# Design review of a nanobody against Csx3

The target was the bacterial CRISPR-associated protein Csx3.

Target sequence: MTVYQEVTINVNTLYAGETAKLSELDGYVLKAKELAGEGANVVLTGNGPIWLYLKIAHALHGKARKLVYKSPVTGEVLIFNHSPD

Starting nanobody, numbered sequentially along the chain: EVQLVESGGGVVQPGGSLRLSCAASGFTISSSFMYWYRQAAGIERELIASISSSGSASYVDSVKGRFTISRDNSENTMYLQMNSLRAEDTGLYYCARLGIEPVGPGSRKYVSEIYWGQGTLVTVSS

Folding the sequences together gives this model.
């Protein structure tokens, strides 16, 4: 029986609640990849710029099993699932 | 429970040195991104240094060459060595941790969280 962790990354924790800076993007991506680990179901949520969400989603494609965007308005939106159940 | 306790603050003259400590419990510091922030009176908290889980250090320009972040994994403690202190370094210094936490005991669901210590006061005055 394969059991997957779910990791919710609130994207504004990557810059500790300050304004996200494009010059720090590589650092935010590295943090997101370390938080996600390997093969987890990842949920991205929180207030953050579109460019940060796009770059994180791209970077996690080779690490996460499944990626979902979540917001109070949309609920869960599937981004990708490498192992559909 | 995650706890961070800073110590080592004090009063020092310009040009002096201090070493701050951040004792961690409830997690292993080598598995997390760890930060030093400072806050001068009347302004928002600012990041000054970080150390990644792999041990890579990063600094803001205003402290490069003067401050050194390090850790002792056997003591689960992070340090900030502050040399060549200036009046503008005066403030409350916080350590912080970015990590993931289970939403409940035994849960496989985790959420990213920032944890803060209480701060230790550094005063640089002549």
């Amino acid at each position: 029986m394969t059991v997957y962790q779910e990791v919710t990354i609130n994207v504004n924790t990557l810059y500790a609640g300050e304004t996200a800076k494009l010059s720090e993007l590589d650092g935010y991506v590295l943090k997101a990849k370390e938080l996600a680990g390997e093969g987890a179901n990842v949920v991205l949520t929180g207030n953050g710029p579109i460019w940060l969400y796009l770059k994180i989603a791209h970077a996690l494609h080779g690490k996460a099993r499944k990626l979902v965007y979540k917001s109070p308005v949309t609920g869960e939106v599937l981004i990708f699932n490498h192992s559909p159940d | 429970e995650v706890q961070l306790v800073e110590s080592g603050g004090g009063v020092v003259q310009p040009g002096g040195s201090l070493r701050l400590s951040c004792a961690a419990s409830g997690f292993t510091i080598s598995s997390s991104f760890m930060y030093w922030y400072r806050q001068a009176a009347g302004i928002e908290r600012e990041l000054i240094a970080s150390i990644s889980s792999s041990g890579s250090a990063s600094y803001v320009d205003s402290v490069k060459g003067r401050f050194t972040i390090s850790r002792d994994n056997s003591e689960n403690t992070m340090y900030l060595q502050m040399n060549s202190l200036r009046a503008e370094d005066t403030g409350l210094y916080y350590c912080a941790r970015l990590g993931i936490e289970p939403v409940g005991p035994g849960s496989r669901k985790y959420v990213s969280e920032i944890y803060w210590g209480q701060g230790t006061l550094v005063t640089v005055s002549s």

All structures and binding outcomes here were computed rather than measured.

## The CDR3 strand

Within the binder, Y35L/Y110L increased predicted affinity, and this variant became the template, the design on which further substitutions were made. In CDR3, L110 kept the backbone hydrogen bonds to target E6 and T8 and the packing against target V7, but gave up the tyrosine's contact with target Q5. In CDR1, L35 only grazed target K31, against which Y35 had rested. These reduced contacts did not explain the gain.

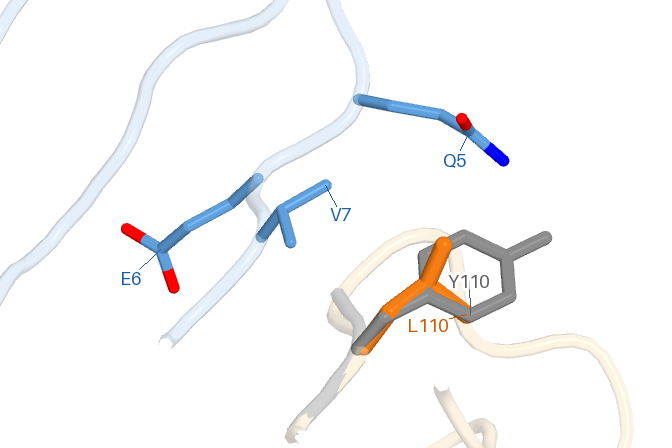
Y110L beside target Q5, E6 and V7, with the old side chain gray, the new one orange and target residues blue. Here and below, any dashes link polar atoms that lie close in one sampled model; the text follows the consensus of the predictions, so the two can differ.

The L110Y/E113Y variant underperformed the template in modelled binding. Y110 regained its contact with target Q5, while binder position 113 merely brushed target T13 as either residue. The extra aromatic contact apparently offered little, although E113Y could also have caused the decline.

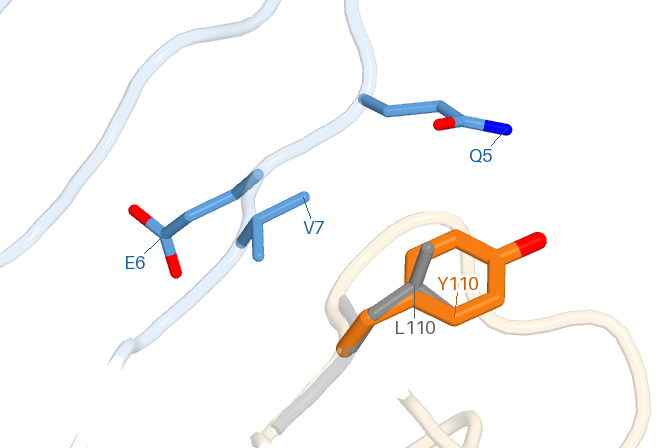
L110Y near target Q5, E6 and V7.

## The helical face and the adjoining strand

The prediction for F33W/L98Y/V111N placed it far below the template. Binder F33 had lain against target L30, K31 and E34, binder L98 against target T13, K31 and L35, and binder V111 against target T8. The variant had no reliable binding orientation, possibly because larger rings crowded the target's helices.

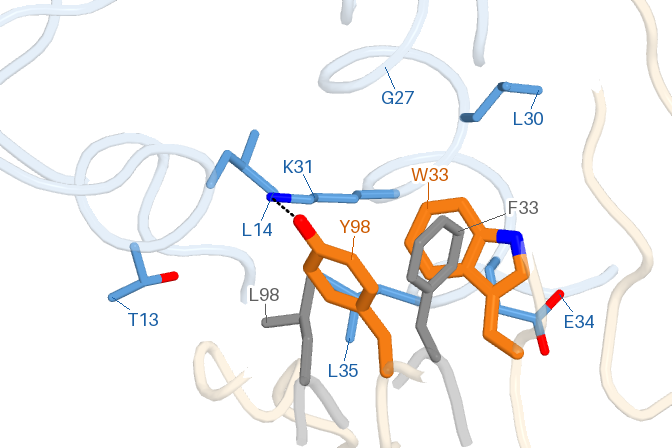
F33W and L98Y among target T13, L14, L30, K31, E34 and L35.

F33Y/I100F sharply decreased predicted affinity. It added a hydroxyl to the ring beside target L30, K31 and E34, and put an aromatic group where I100 had met target L35. Both substitutions demanded more room, but the modelled complex was too uncertain to establish a clash.

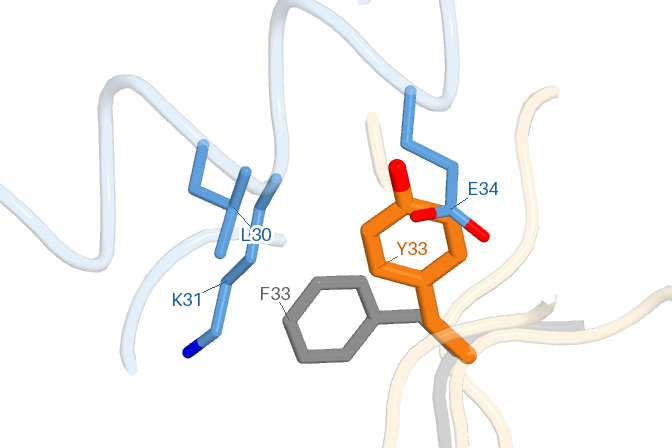
F33Y, laid onto the earlier design's pose, with target L30, K31 and E34.

The computed binding of L98W/R108V/S112H fell far short of the template's. Binder S112 had hydrogen-bonded to target T13 and the backbone of target T8 and N10, while binder R108 had touched target V3 and paired backbones with target E6. No dependable complex emerged. Histidine may have been too large for the serine's polar niche, as may tryptophan for the leucine's site.

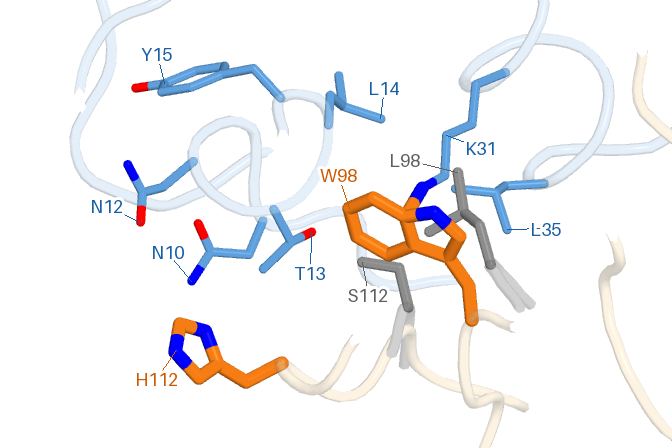
L98W and S112H near target N10, T13, L14, K31 and L35.

Modelling ranked L110H/S112Y far below the template and left its placement unresolved. Both original residues had bonded to the backbone of the target strand, L110 at E6 and T8, and S112 at T8. Such pairing requires the chains to approach closely, which a tyrosine at 112 could have prevented.

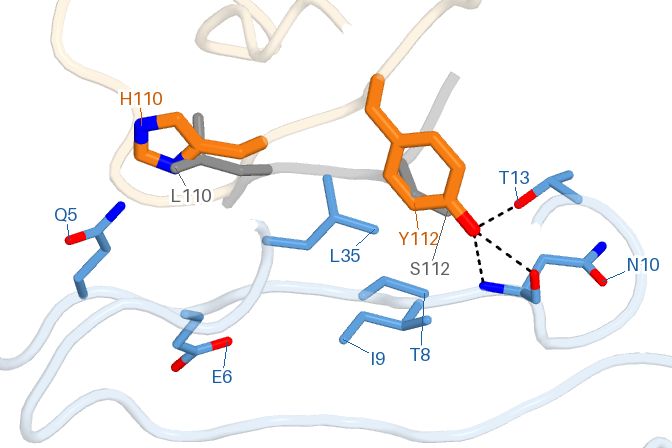
L110H and S112Y along target E6, T8, I9, N10 and T13.

## Binder position 108 and the interface margins

S32K/R108Y/I114Y greatly reduced expected affinity. Binder S32 and I114 had only skimmed target E34 and T13, respectively, whereas R108 had engaged target V3 and E6. With no trustworthy pose for the variant, the loss could not be traced to a particular contact.

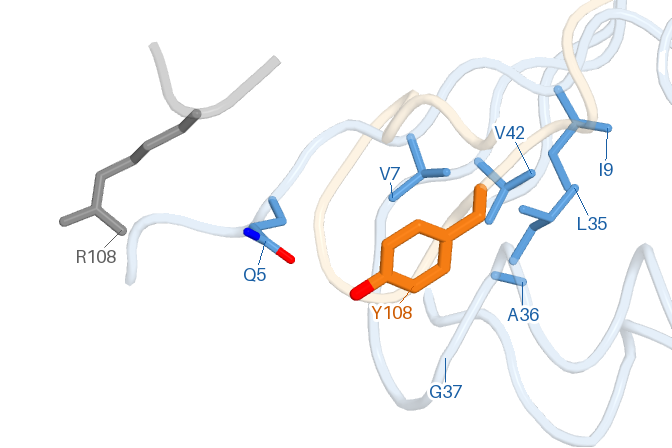
R108Y, laid onto the earlier design's pose, with target Q5, V7, I9 and L35.

The S52K/R108L variant bound far more weakly than the template in the prediction and could not be positioned with confidence. Lysine brought length and charge to a CDR2 site that had scarcely reached target E34, and leucine replaced the arginine beside target V3. A positive charge near E34 was evidently not enough to support this combination.

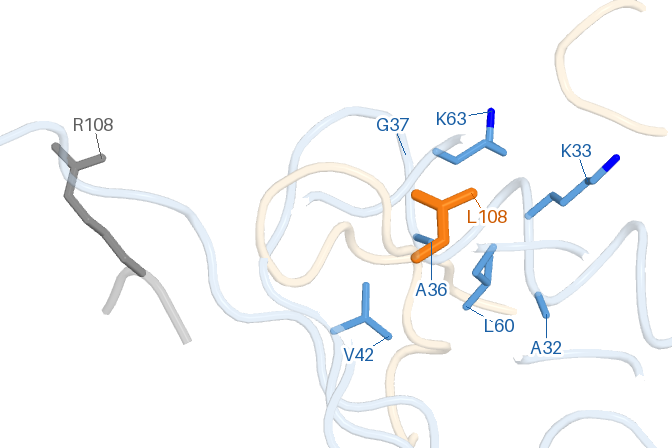
R108L, laid onto the earlier design's pose, with target A32, K33, A36 and V42.

## CDR1 and CDR3 against the helices

Computation placed F33I/S56I/G104R above the template, which it then replaced. I33 retained the contacts with target K31 and E34 and exchanged target L30 for L35. Binder positions 56 and 104 had no persistent target contact before or after. In the framework, Y37 gained a hydrogen bond to the backbone of target A16, and E44 traded its bond to the backbone of target E18 for bonds to target T19. The branched isoleucine may have fitted the helix better than a ring, though its contribution was not isolated.

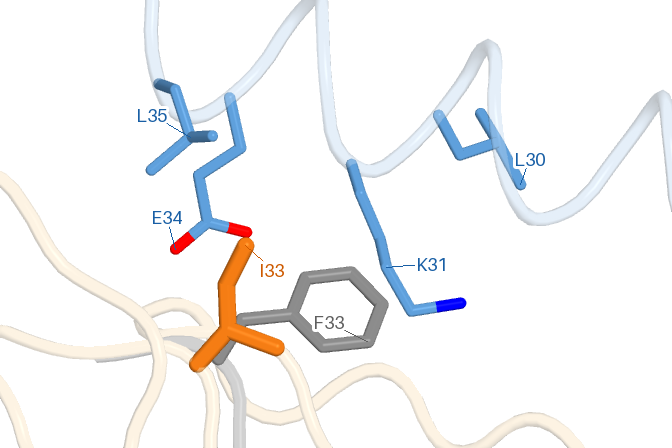
F33I against target L30, K31, E34 and L35.

L98Q/I114T caused a large drop in predicted affinity. Q98 formed hydrogen bonds with target T13 and still met target L35, but lost target K31, while T114 no longer packed against target A16. Binder Y37 lost its bond to target A16, and binder E44 came close to the like-charged target E18. The new polar bonds probably failed to repay the lost hydrophobic packing.

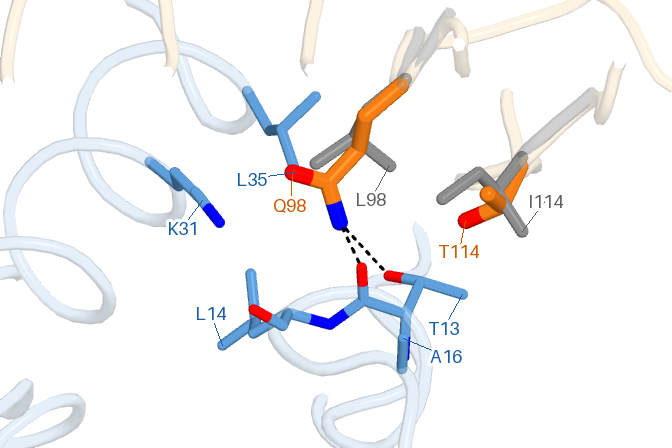
L98Q and I114T with target T13, L14, A16, K31 and L35.

The I33R/L98I variant trailed the template by a wide margin in modelled binding. R33 made a salt bridge with target E34 and touched target L30, while I98 lay against target T13, L14 and L35. Neither packed against target K31 any longer, and framework bonds to the backbone of target A16 and T19 disappeared. These losses seemed to outweigh the charge pair, which tends to be worth little when exposed to water.

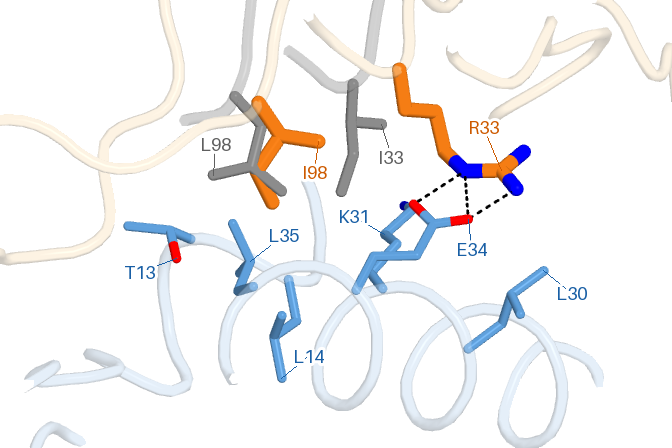
I33R and L98I with target T13, L14, L30, K31, E34 and L35.

## The strand edge and neighbouring loops

The prediction put S53N/R108W far beneath the template. Binder S53 had hydrogen-bonded to target E34, and R108 had rested on target V3. A longer amide might have upset the former contact and a bulky indole the latter, but no credible arrangement was available to check either idea.

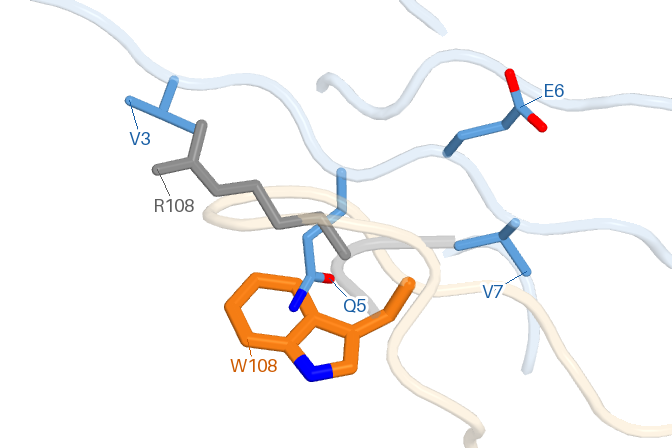
R108W, laid onto the earlier design's pose, with target V3, Q5, E6 and V7.

R108K/L110S left predicted affinity about the same and was not carried forward. K108 preserved the packing against target V3 and made a backbone bond with target E6. S110 lost contact with target V7 yet stayed paired with target E6 and T8, and binder I100 now reached V7. This suggested that the backbone at 110 mattered more than its side chain.

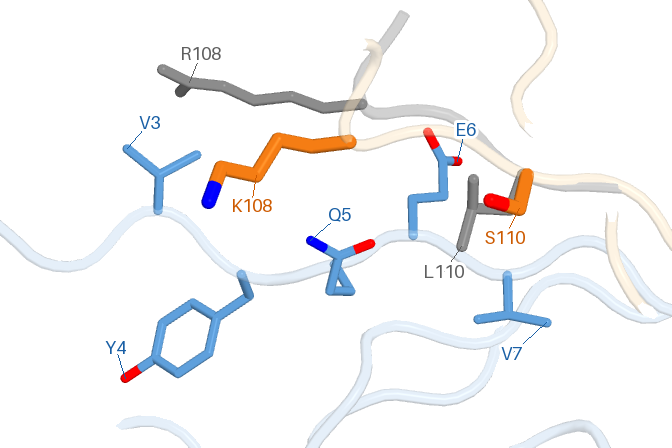
R108K and L110S along target V3, Y4, Q5, E6 and V7.

The expected binding of R108G/S112I was much poorer than the template's, and its docking was uncertain. Glycine removed the side chain that had met target V3. Isoleucine put a branched hydrocarbon where serine had bonded to target N10 and T13, plausibly costing both polar contact and space.

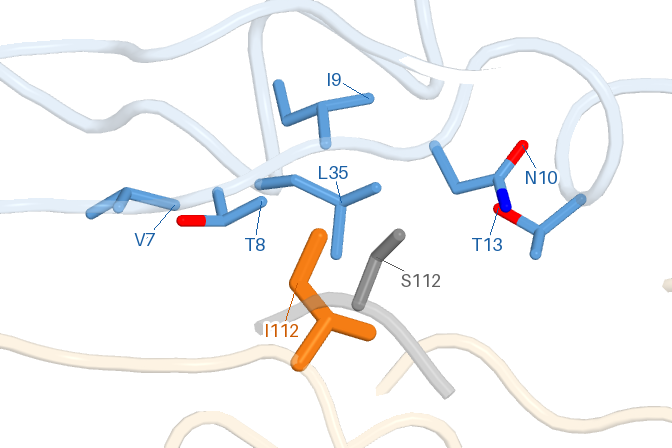
S112I among target V7, T8, I9, N10, T13 and L35.

## The surface around target T13 and L35

Modelling set S32K/L98R far below the template, without a well-defined complex. Binder S32 had been marginal to target E34, but L98 had nestled among target T13, K31 and L35. Arginine there would have brought charge onto a largely nonpolar patch beside a lysine, a likely mismatch.

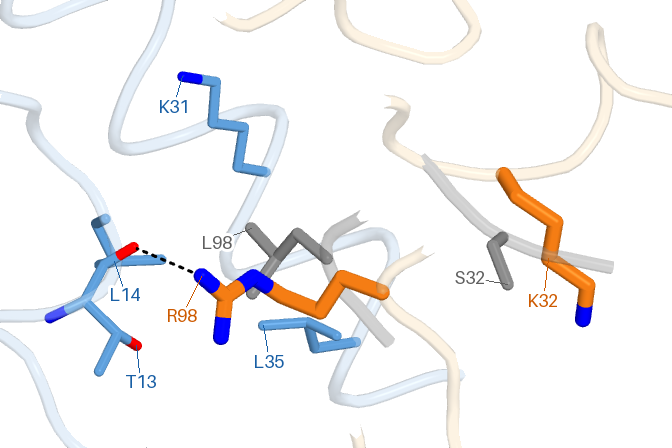
S32K and L98R, shown with target T13, L14, K31 and L35.

I33F/I100V/S112A lowered computed affinity steeply. F33 returned to target L30 at the expense of target L35, and the shorter V100 hardly reached target V7 or L35. A112 kept the backbone bond with target T8 and packed against target I9 and L35, but lost the bonds to target N10 and T13. Small size alone thus seemed insufficient at 112, although the other substitutions and rearranged framework contacts could have contributed.

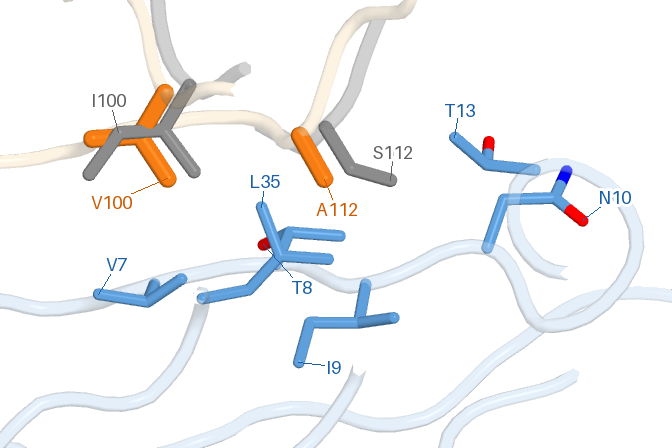
I100V and S112A with target V7, T8, I9, N10, T13 and L35.

The L98Q/V111H/E113N variant greatly underperformed the template in predicted binding, and its contacts could not be assigned reliably. Binder V111 had leaned on target T8, while E113 had made only a glancing contact with target T13. Glutamine again removed the nonpolar side chain at 98, and losing a strand-favoring valine may have added to the cost.

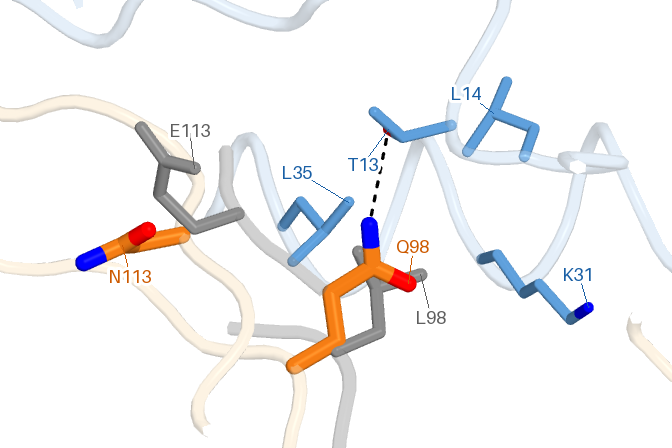
L98Q and E113N near target T13, L14, K31 and L35.

Computation ranked L35N/L98Y/S112D far behind the template and gave no convincing binding mode. The variant replaced the binder leucines that had flanked target K31 with an amide and a phenol. Aspartate at 112 could not normally donate a side-chain hydrogen bond as serine can, which may have hurt near target N10 and T13.

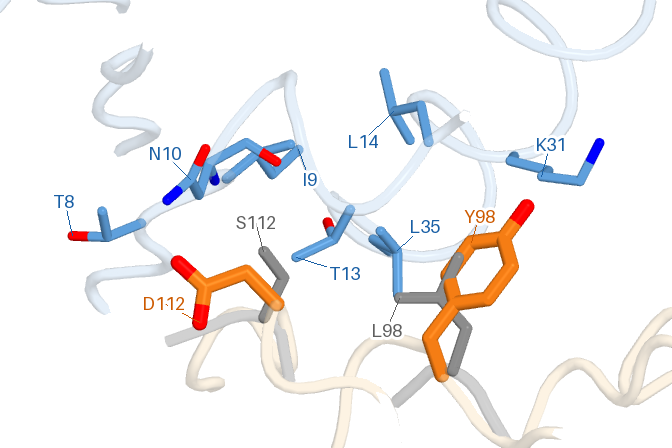
L98Y and S112D, laid onto the earlier design's pose, with target T8, N10, T13, K31 and L35.

## CDR2 and binder position 110

Within the binder, S54R/L110G increased predicted affinity, and the variant became the template. Position 54 made no lasting target contact as either residue. G110 kept the backbone bonds with target E6 and T8 but no longer packed against target V7. Binder I100 gained packing with target Y4 and V7, and binder P102 with Y4, while R108 lost its packing against target V3. Removing the side chain may have let CDR3 settle differently, though an effect of R54 could not be excluded.

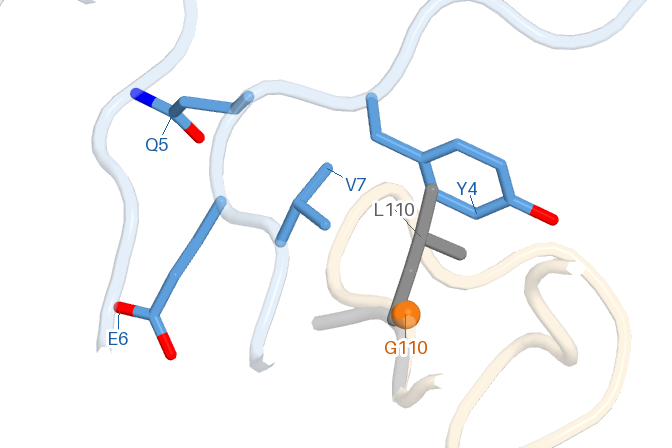
L110G beside target Y4, Q5, E6 and V7.

## The whole interface

This last template was the best design overall, with predicted binding far above that of the start. It carried F33I/Y35L/S54R/S56I/G104R/Y110G, and its interface was modelled with confidence.

Final sequence: EVQLVESGGGVVQPGGSLRLSCAASGFTISSSIMLWYRQAAGIERELIASISSRGIASYVDSVKGRFTISRDNSENTMYLQMNSLRAEDTGLYYCARLGIEPVRPGSRKGVSEIYWGQGTLVTVSS

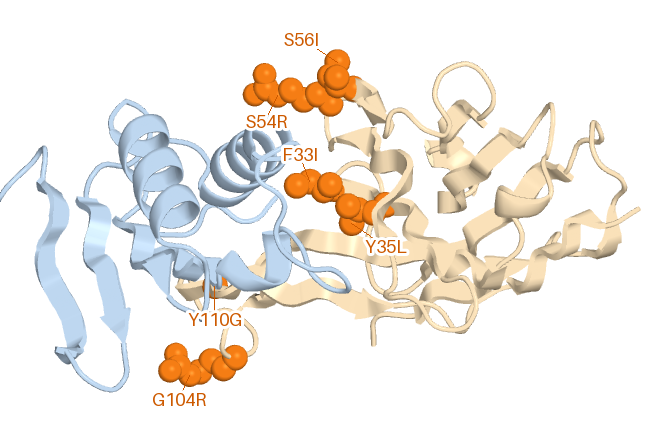
The final complex, with the target pale blue, the binder pale orange and side chains that differ from the start as orange spheres.

Every variant combined substitutions, so the preferences at individual positions remained inferences. The predictions favored a CDR3 whose backbone paired with target Q5, E6 and T8 through binder positions 108, 110 and 112. Glycine sufficed at 110, and a long, basic arginine or lysine suited 108. Position 112 appeared to need serine's small size and hydroxyl, since every variant that replaced it fared far worse.

Against the target's helices, the predictions favored medium-sized aliphatic side chains: binder I33 on target K31, E34 and L35, binder L98 on target T13, K31 and L35, and binder I100 reaching from target L35 to Y4 and V7. Hydrogen bonds surrounded this core, from binder S53 to target E34 and from framework Y37, L47 and E44 to target A16, E18 and T19, respectively.

The predictions disfavored combinations that put aromatic, polar or charged residues at binder position 98, enlarged 33 or 100, removed the basic side chain at 108, or traded core packing for a new hydrogen bond or salt bridge.